Mutating a minibinder against a bacterial Roadblock/LAMTOR2 domain protein

The surface that this 80-residue minibinder covered on its target, a bacterial Roadblock/LAMTOR2 domain-containing protein, consisted mainly of a helix, a strand and the loop between them. The binder's first strand paired with the target strand, and its third helix lay against the target helix.

Target sequence: MKDILNDLNDIPGVRGSLVVDLDGLVIASNLMSGLEERTISAMVANISSEIVRAMPRQDGLSGVQLQAAEGTVIFLNAPECLLAVIAEPGANIGLISIKMKASLERLLKVL

Starting binder sequence: SLTVLERLRIKYGNFIIKVTFEFPKFPNPSVVIIDMKDVLDLFEIELEENGQDKPDSEQEAMAMNVFAKTILKKTYEALQ

Predicted complex (target, then binder):
Amino acid sequence: MKDILNDLNDIPGVRGSLVVDLDGLVIASNLMSGLEERTISAMVANISSEIVRAMPRQDGLSGVQLQAAEGTVIFLNAPECLLAVIAEPGANIGLISIKMKASLERLLKVL
Amino acid sequence: SLTVLERLRIKYGNFIIKVTFEFPKFPNPSVVIIDMKDVLDLFEIELEENGQDKPDSEQEAMAMNVFAKTILKKTYEALQ
């Protein structure tokens, strides 16, 4: 699991990555200093939970990007967890997203 | 010391957040724009009604919930 996160963090502009369960508990993380693990995990879990609750037959919500001038948070939904990446402004979000989808497939094989 | 609301207004109050949702069944992602001032204004109302006596961690969870509900409401409106 740490190897998957380390590979994501090697992408230029990535400040950190984490795996969070659906209740917001961190399963694994690799975050640069200055990033607040609990804040990030609670945010992504809360957003995912609200979408699931409001759309009980959600039709495959697969990902969410939160883009601001200060950076981007990207997370992907899986049945039992969330994979999240924090990126600097100007990072290649398309590349990061492609790599995250591949990493999620790897992650699901070891859960 | 600063309240949860005051801290969040200082840190995030000027943020404009572009939220993109990806649904495999739809060819185009859904995109909404969130002004964090509006989110924090709503959080202030929620605090006054339900939350002023709660510990900071619960108030922070309330703020995240207000944020998530705002995203969802704007997404739902965009689908109309």

Every structure and every change in binding described here was computed, and none was measured. Each step mutated the current lead, meaning the best design up to that point.

The first step was E22Q, in the binder's first strand, and the predicted interaction with the target was essentially unaffected. E22 had formed a salt bridge with target K101 and rested against G63. Glutamine gave up both but kept the backbone hydrogen bonds to target S62 and G63, which suggests that the charge was dispensable while the strands stayed paired. The starting design remained the lead.

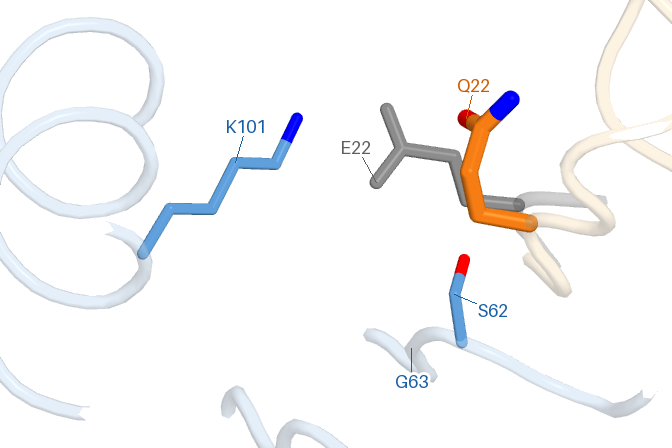
E22Q beside target S62, G63 and K101, with the old side chain in gray, the new one in orange and target residues in blue. Each close-up shows one of several predicted models, with close polar atoms joined by dashes; some don't hold up in repeat predictions, and the text doesn't count them.

Relative to the current lead, L72A in the third helix made the design a far better predicted binder. Leucine had touched target A54, whereas alanine sat against target E50 and I51. Binder F23 gained contacts with target I51 and M55, and binder L79 also reached M55, although two contacts elsewhere were lost. The smaller side chain probably let the helix settle and brought neighboring hydrophobic groups together. L72A was carried forward.

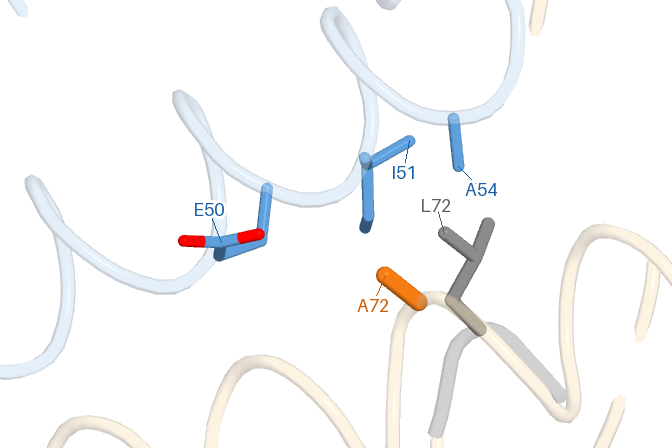
L72A with target E50, I51 and A54.

Variant L79S behaved in the model as a binder about equivalent to the current lead. Leucine, late in the third helix, had leaned on target M55, which serine hardly reached. That contact apparently contributed little, and the lead kept L79.

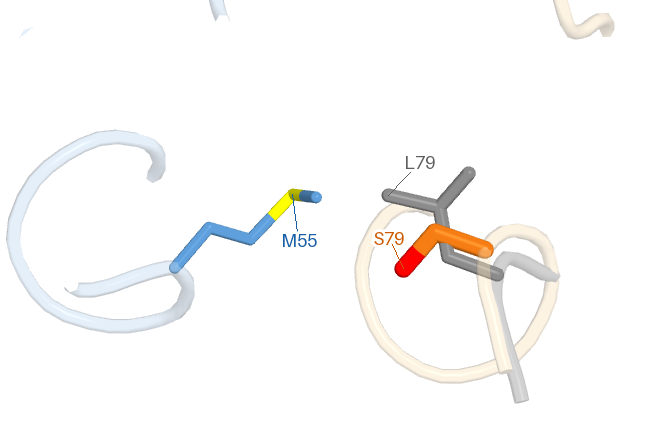
L79S with target M55.

By the model's reckoning, the variant combining A68E and Y76R in the third helix was a far weaker binder than the current lead. Binder E68 made a hydrogen bond to target N46 but lost alanine's contact with E50, while R76 touched target A54 where tyrosine had touched M55. Binder M64 lost target N46, and binder N65 lost its hydrogen bond to target E50. A carboxylate near E50 or reduced cover of M55 could each have been costly, but this step did not separate them. Neither mutation was kept.

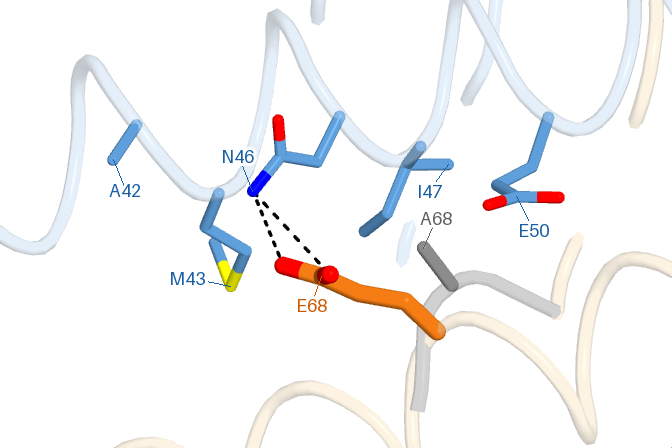
A68E with target A42, M43, N46, I47 and E50.

Engineered together into the current lead, V19S and F23W greatly loosened predicted binding. On the first strand, serine gave up valine's hydrophobic contact with target L66. In the following loop, F23 had nestled among target I51, M55, Q58 and L61, whereas tryptophan reached M55 and G60. Both mutations removed nonpolar packing, so either could have been responsible, and both were dropped.

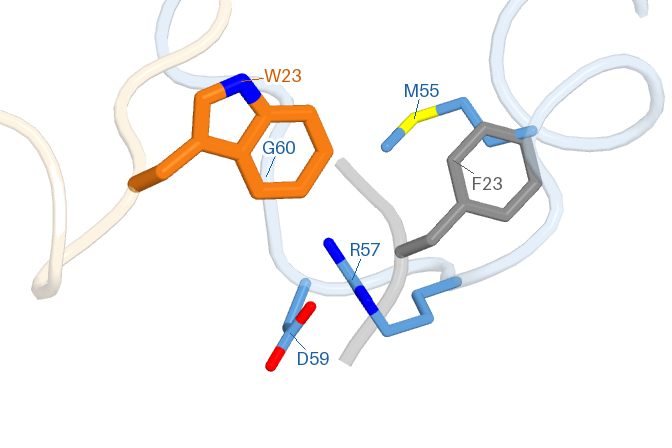
F23W with target M55, R57, D59 and G60, the old binder laid onto the new pose.

When K69Q was applied to the third helix, predicted binding went down sharply. Lysine had lain against target E50, where its positive charge may have complemented the acidic side chain. The variant could not be placed reliably on the target, so there were no new contacts to explain the loss. K69 stayed.

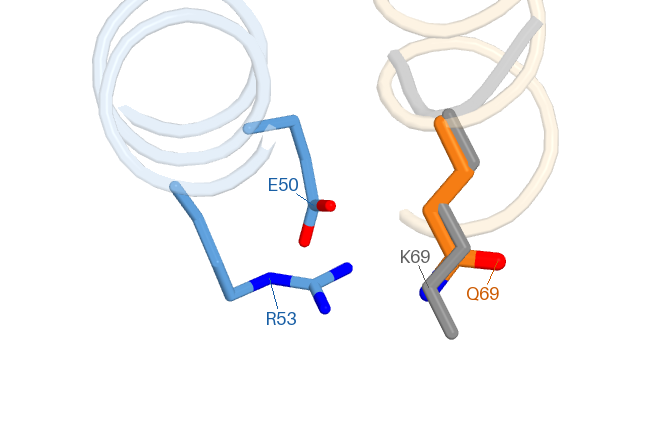
K69Q with target E50 and R53.

The modelled interaction between the target and the A68I variant suffered badly. Isoleucine touched the same target residues as alanine, N46, I47 and E50, but its helix neighbors lost ground. Binder M64 left target N46, F67 left target M43, and N65 lost its hydrogen bond to target E50. A bulky, branched side chain probably wedged the helices apart, and the mutation was discarded.

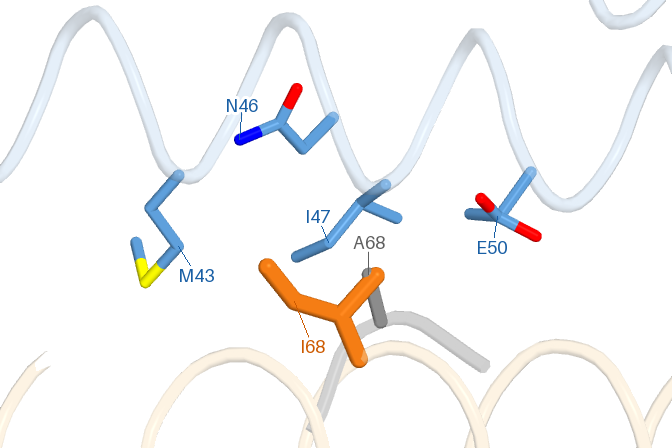
A68I with target M43, N46, I47 and E50.

Relative to the current lead, A68S gave a roughly equivalent predicted binder. Serine also touched target N46, I47 and E50, and it too cost binder N65 its hydrogen bond, so that loss alone was unlikely to explain the result with isoleucine. This time binder M64 and F67 held their contacts, pointing to small size as the main requirement at position 68. The lead retained alanine.

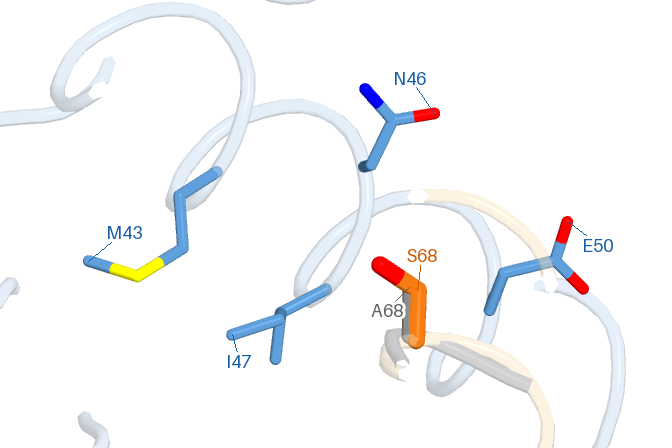
A68S with target M43, N46, I47 and E50.

Variant I71L behaved as a compromised binder in the prediction. Either side chain reached from the third helix to target I47, and the variant even added a hydrogen bond from binder N65 to target N46 and a contact from binder F67 to target I47. The contacts did not account for the decline, and I71 stayed.

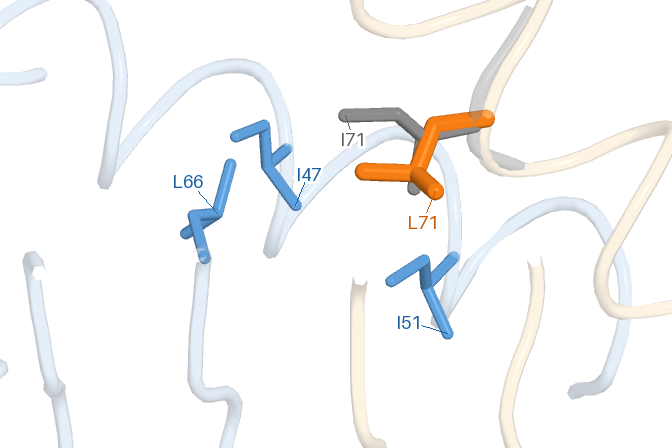
I71L with target I47, I51 and L66.

By the model's reckoning, the variant with F15M and F26L was a stronger binder than the current lead. These positions lay in the loops flanking the first strand. Methionine kept the contact with target E70 and added target A68, while leucine touched target Q58 as phenylalanine had. Nearby, binder P24 traded target S62 for L61, and binder K25 gained target D59. Slimmer side chains may have eased the fit at the ends of the strand, though neither mutation could be credited alone. Both were carried forward alongside L72A.

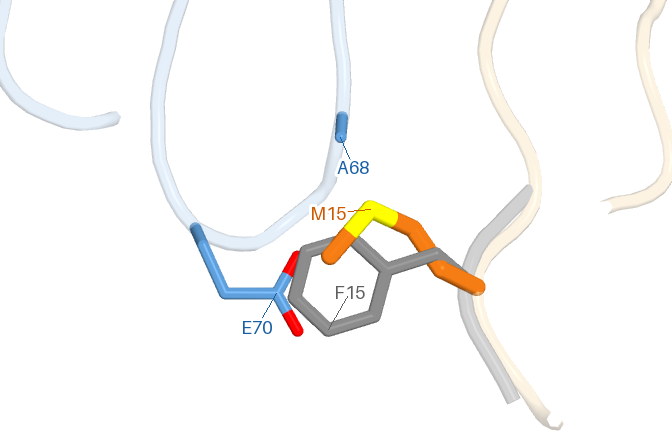
F15M with target A68 and E70.

Introduced into the current lead, P24Y and A72K greatly loosened modelled binding. In the loop, tyrosine kept proline's contacts with target G60 and L61 and added hydrogen bonds to the backbone of target D59, G60 and N77. In the helix, lysine formed a salt bridge with target E50 but exchanged I51 for A54, and binder Y76 lost target M55. Renewed bulk at position 72 was a plausible cause, given the earlier result there, although losing the rigid proline may also have mattered. Despite its extra polar bonds, the pair was dropped.

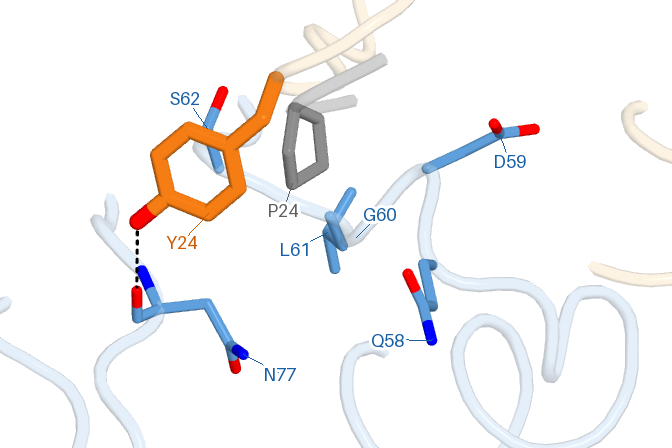
P24Y with target Q58, D59, G60, L61, S62 and N77.

With M64Y applied to the third helix, predicted binding went down. Methionine had fitted against target A42, M43 and N46. Tyrosine kept A42 and made a hydrogen bond to target T39, but left M43 and N46. The flexible methionine probably followed this part of the target helix better than a rigid ring could, and it was retained.

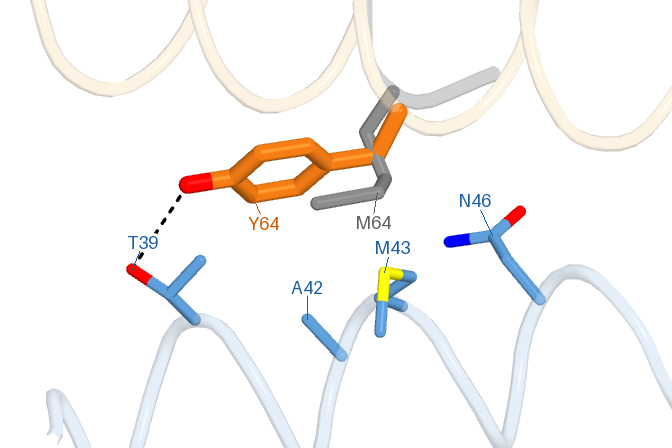
M64Y with target T39, A42, M43 and N46.

The predicted interaction between the target and the F21Y variant suffered. From the first strand, phenylalanine had contacted the hydrophobic target residues I51 and V64. Tyrosine instead lay against target M55, G60 and L61 and made a hydrogen bond to the backbone of R57. The binder shifted, with K18 losing its backbone pairing to target Q67 and V19 losing target L66. The added hydroxyl may have been hard to accommodate in the original nonpolar site, and the lead was unchanged.

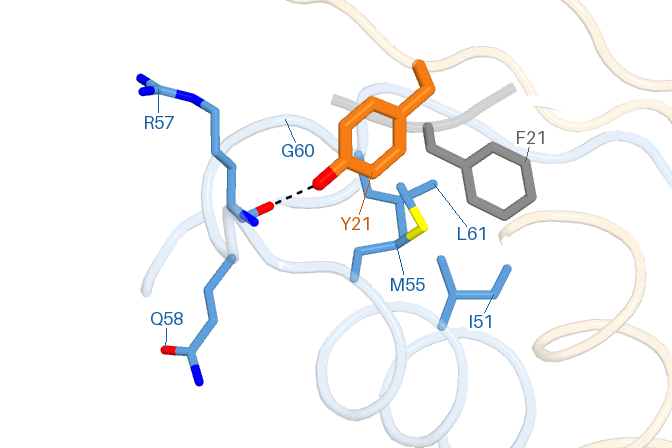
F21Y with target I51, M55, R57, Q58, G60 and L61, the old binder laid onto the new pose.

Relative to the current lead, I17L left the design an about equivalent binder in the model. This first-strand side chain moved from target L66 to target A68, apparently exchanging one nonpolar contact for another of similar value. The lead kept I17.

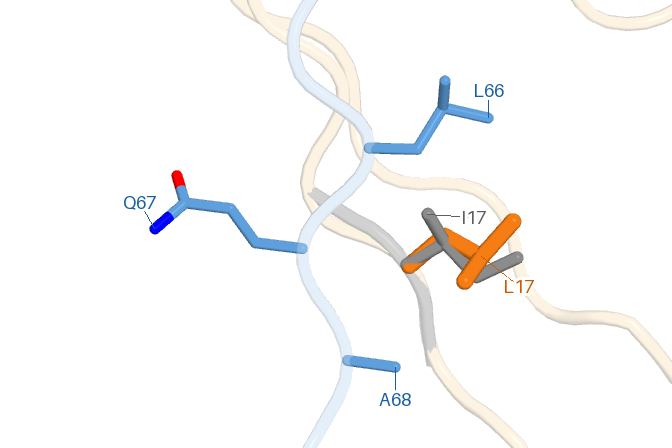
I17L with target L66, Q67 and A68.

The variant carrying I17F and F67L behaved as a poorer predicted binder. F17 still touched target L66, as isoleucine had. In the third helix, however, F67 had spanned target M43, I47 and L66, and leucine found no lasting contact. Losing that bridge between the target's helix and strand seemed the likelier cause, though neither mutation was tested alone. Both were set aside.

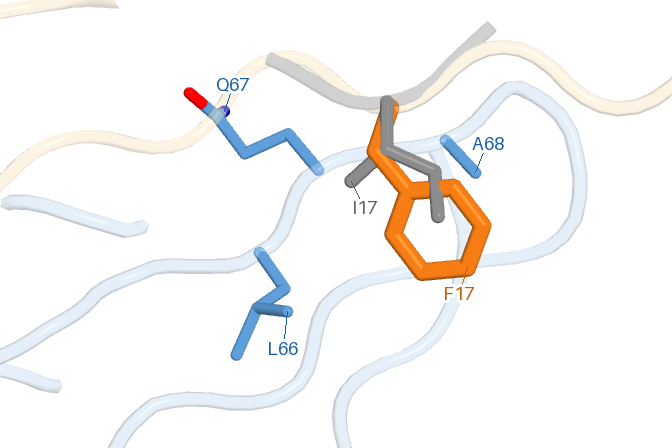
I17F with target L66, Q67 and A68.

By the model's reckoning, the F21A variant was a stronger binder than the current lead. Phenylalanine had pressed on target I51 and V64, which alanine only grazed, while binder T75 regained a contact with target M55. Since the larger tyrosine had fared worse, the site may have been crowded, with removal of the ring letting the surrounding residues fit better. F21A was kept.

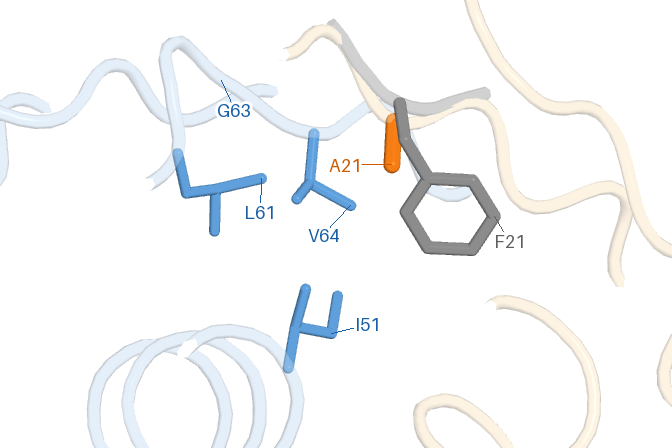
F21A with target I51, L61, G63 and V64.

The best design overall combined F15M, F21A, F26L and L72A. It was predicted to bind far better than the starting design, and its interface was modelled with confidence.

Final binder sequence: SLTVLERLRIKYGNMIIKVTAEFPKLPNPSVVIIDMKDVLDLFEIELEENGQDKPDSEQEAMAMNVFAKTIAKKTYEALQ

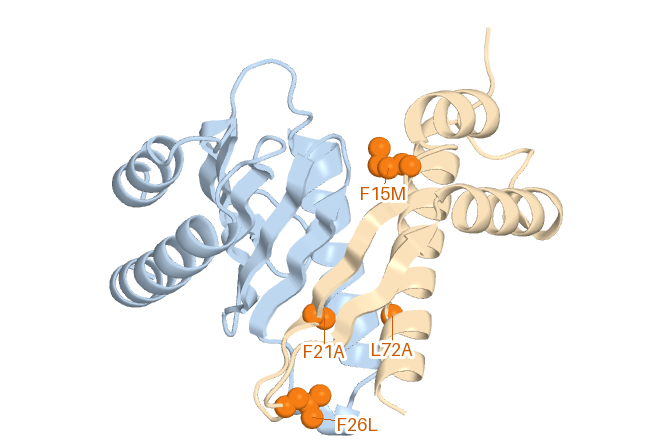
The final complex, with the target in pale blue, the binder in pale orange and the side chains that differ from the start as orange spheres.

For this target, the predictions favored a binder strand that paired through the backbone of K18, T20 and E22 with target Q67, Q65, G63 and S62. Aliphatic side chains at binder positions 17 and 19 covered target L66, and binder F23 occupied the hydrophobic patch of target I51, M55 and L61. In the flanking loops, M15 and L26 were preferred as a pair over two phenylalanines. Along the third helix, the predictions favored flexible M64, aromatic F67 and branched I71 against the target's M43 and I47 face, with lysine at position 69 beside target E50.

They also favored small side chains at close quarters: alanine at binder positions 21 and 72, and alanine or serine at 68. The changes to avoid were added bulk at those sites, tyrosine at 64, glutamine at 69 and leucine at 71. The salt bridge to target K101 and the contact made by binder L79 appeared optional, and new hydrogen bonds or salt bridges did not rescue predicted binding where the packing was disturbed.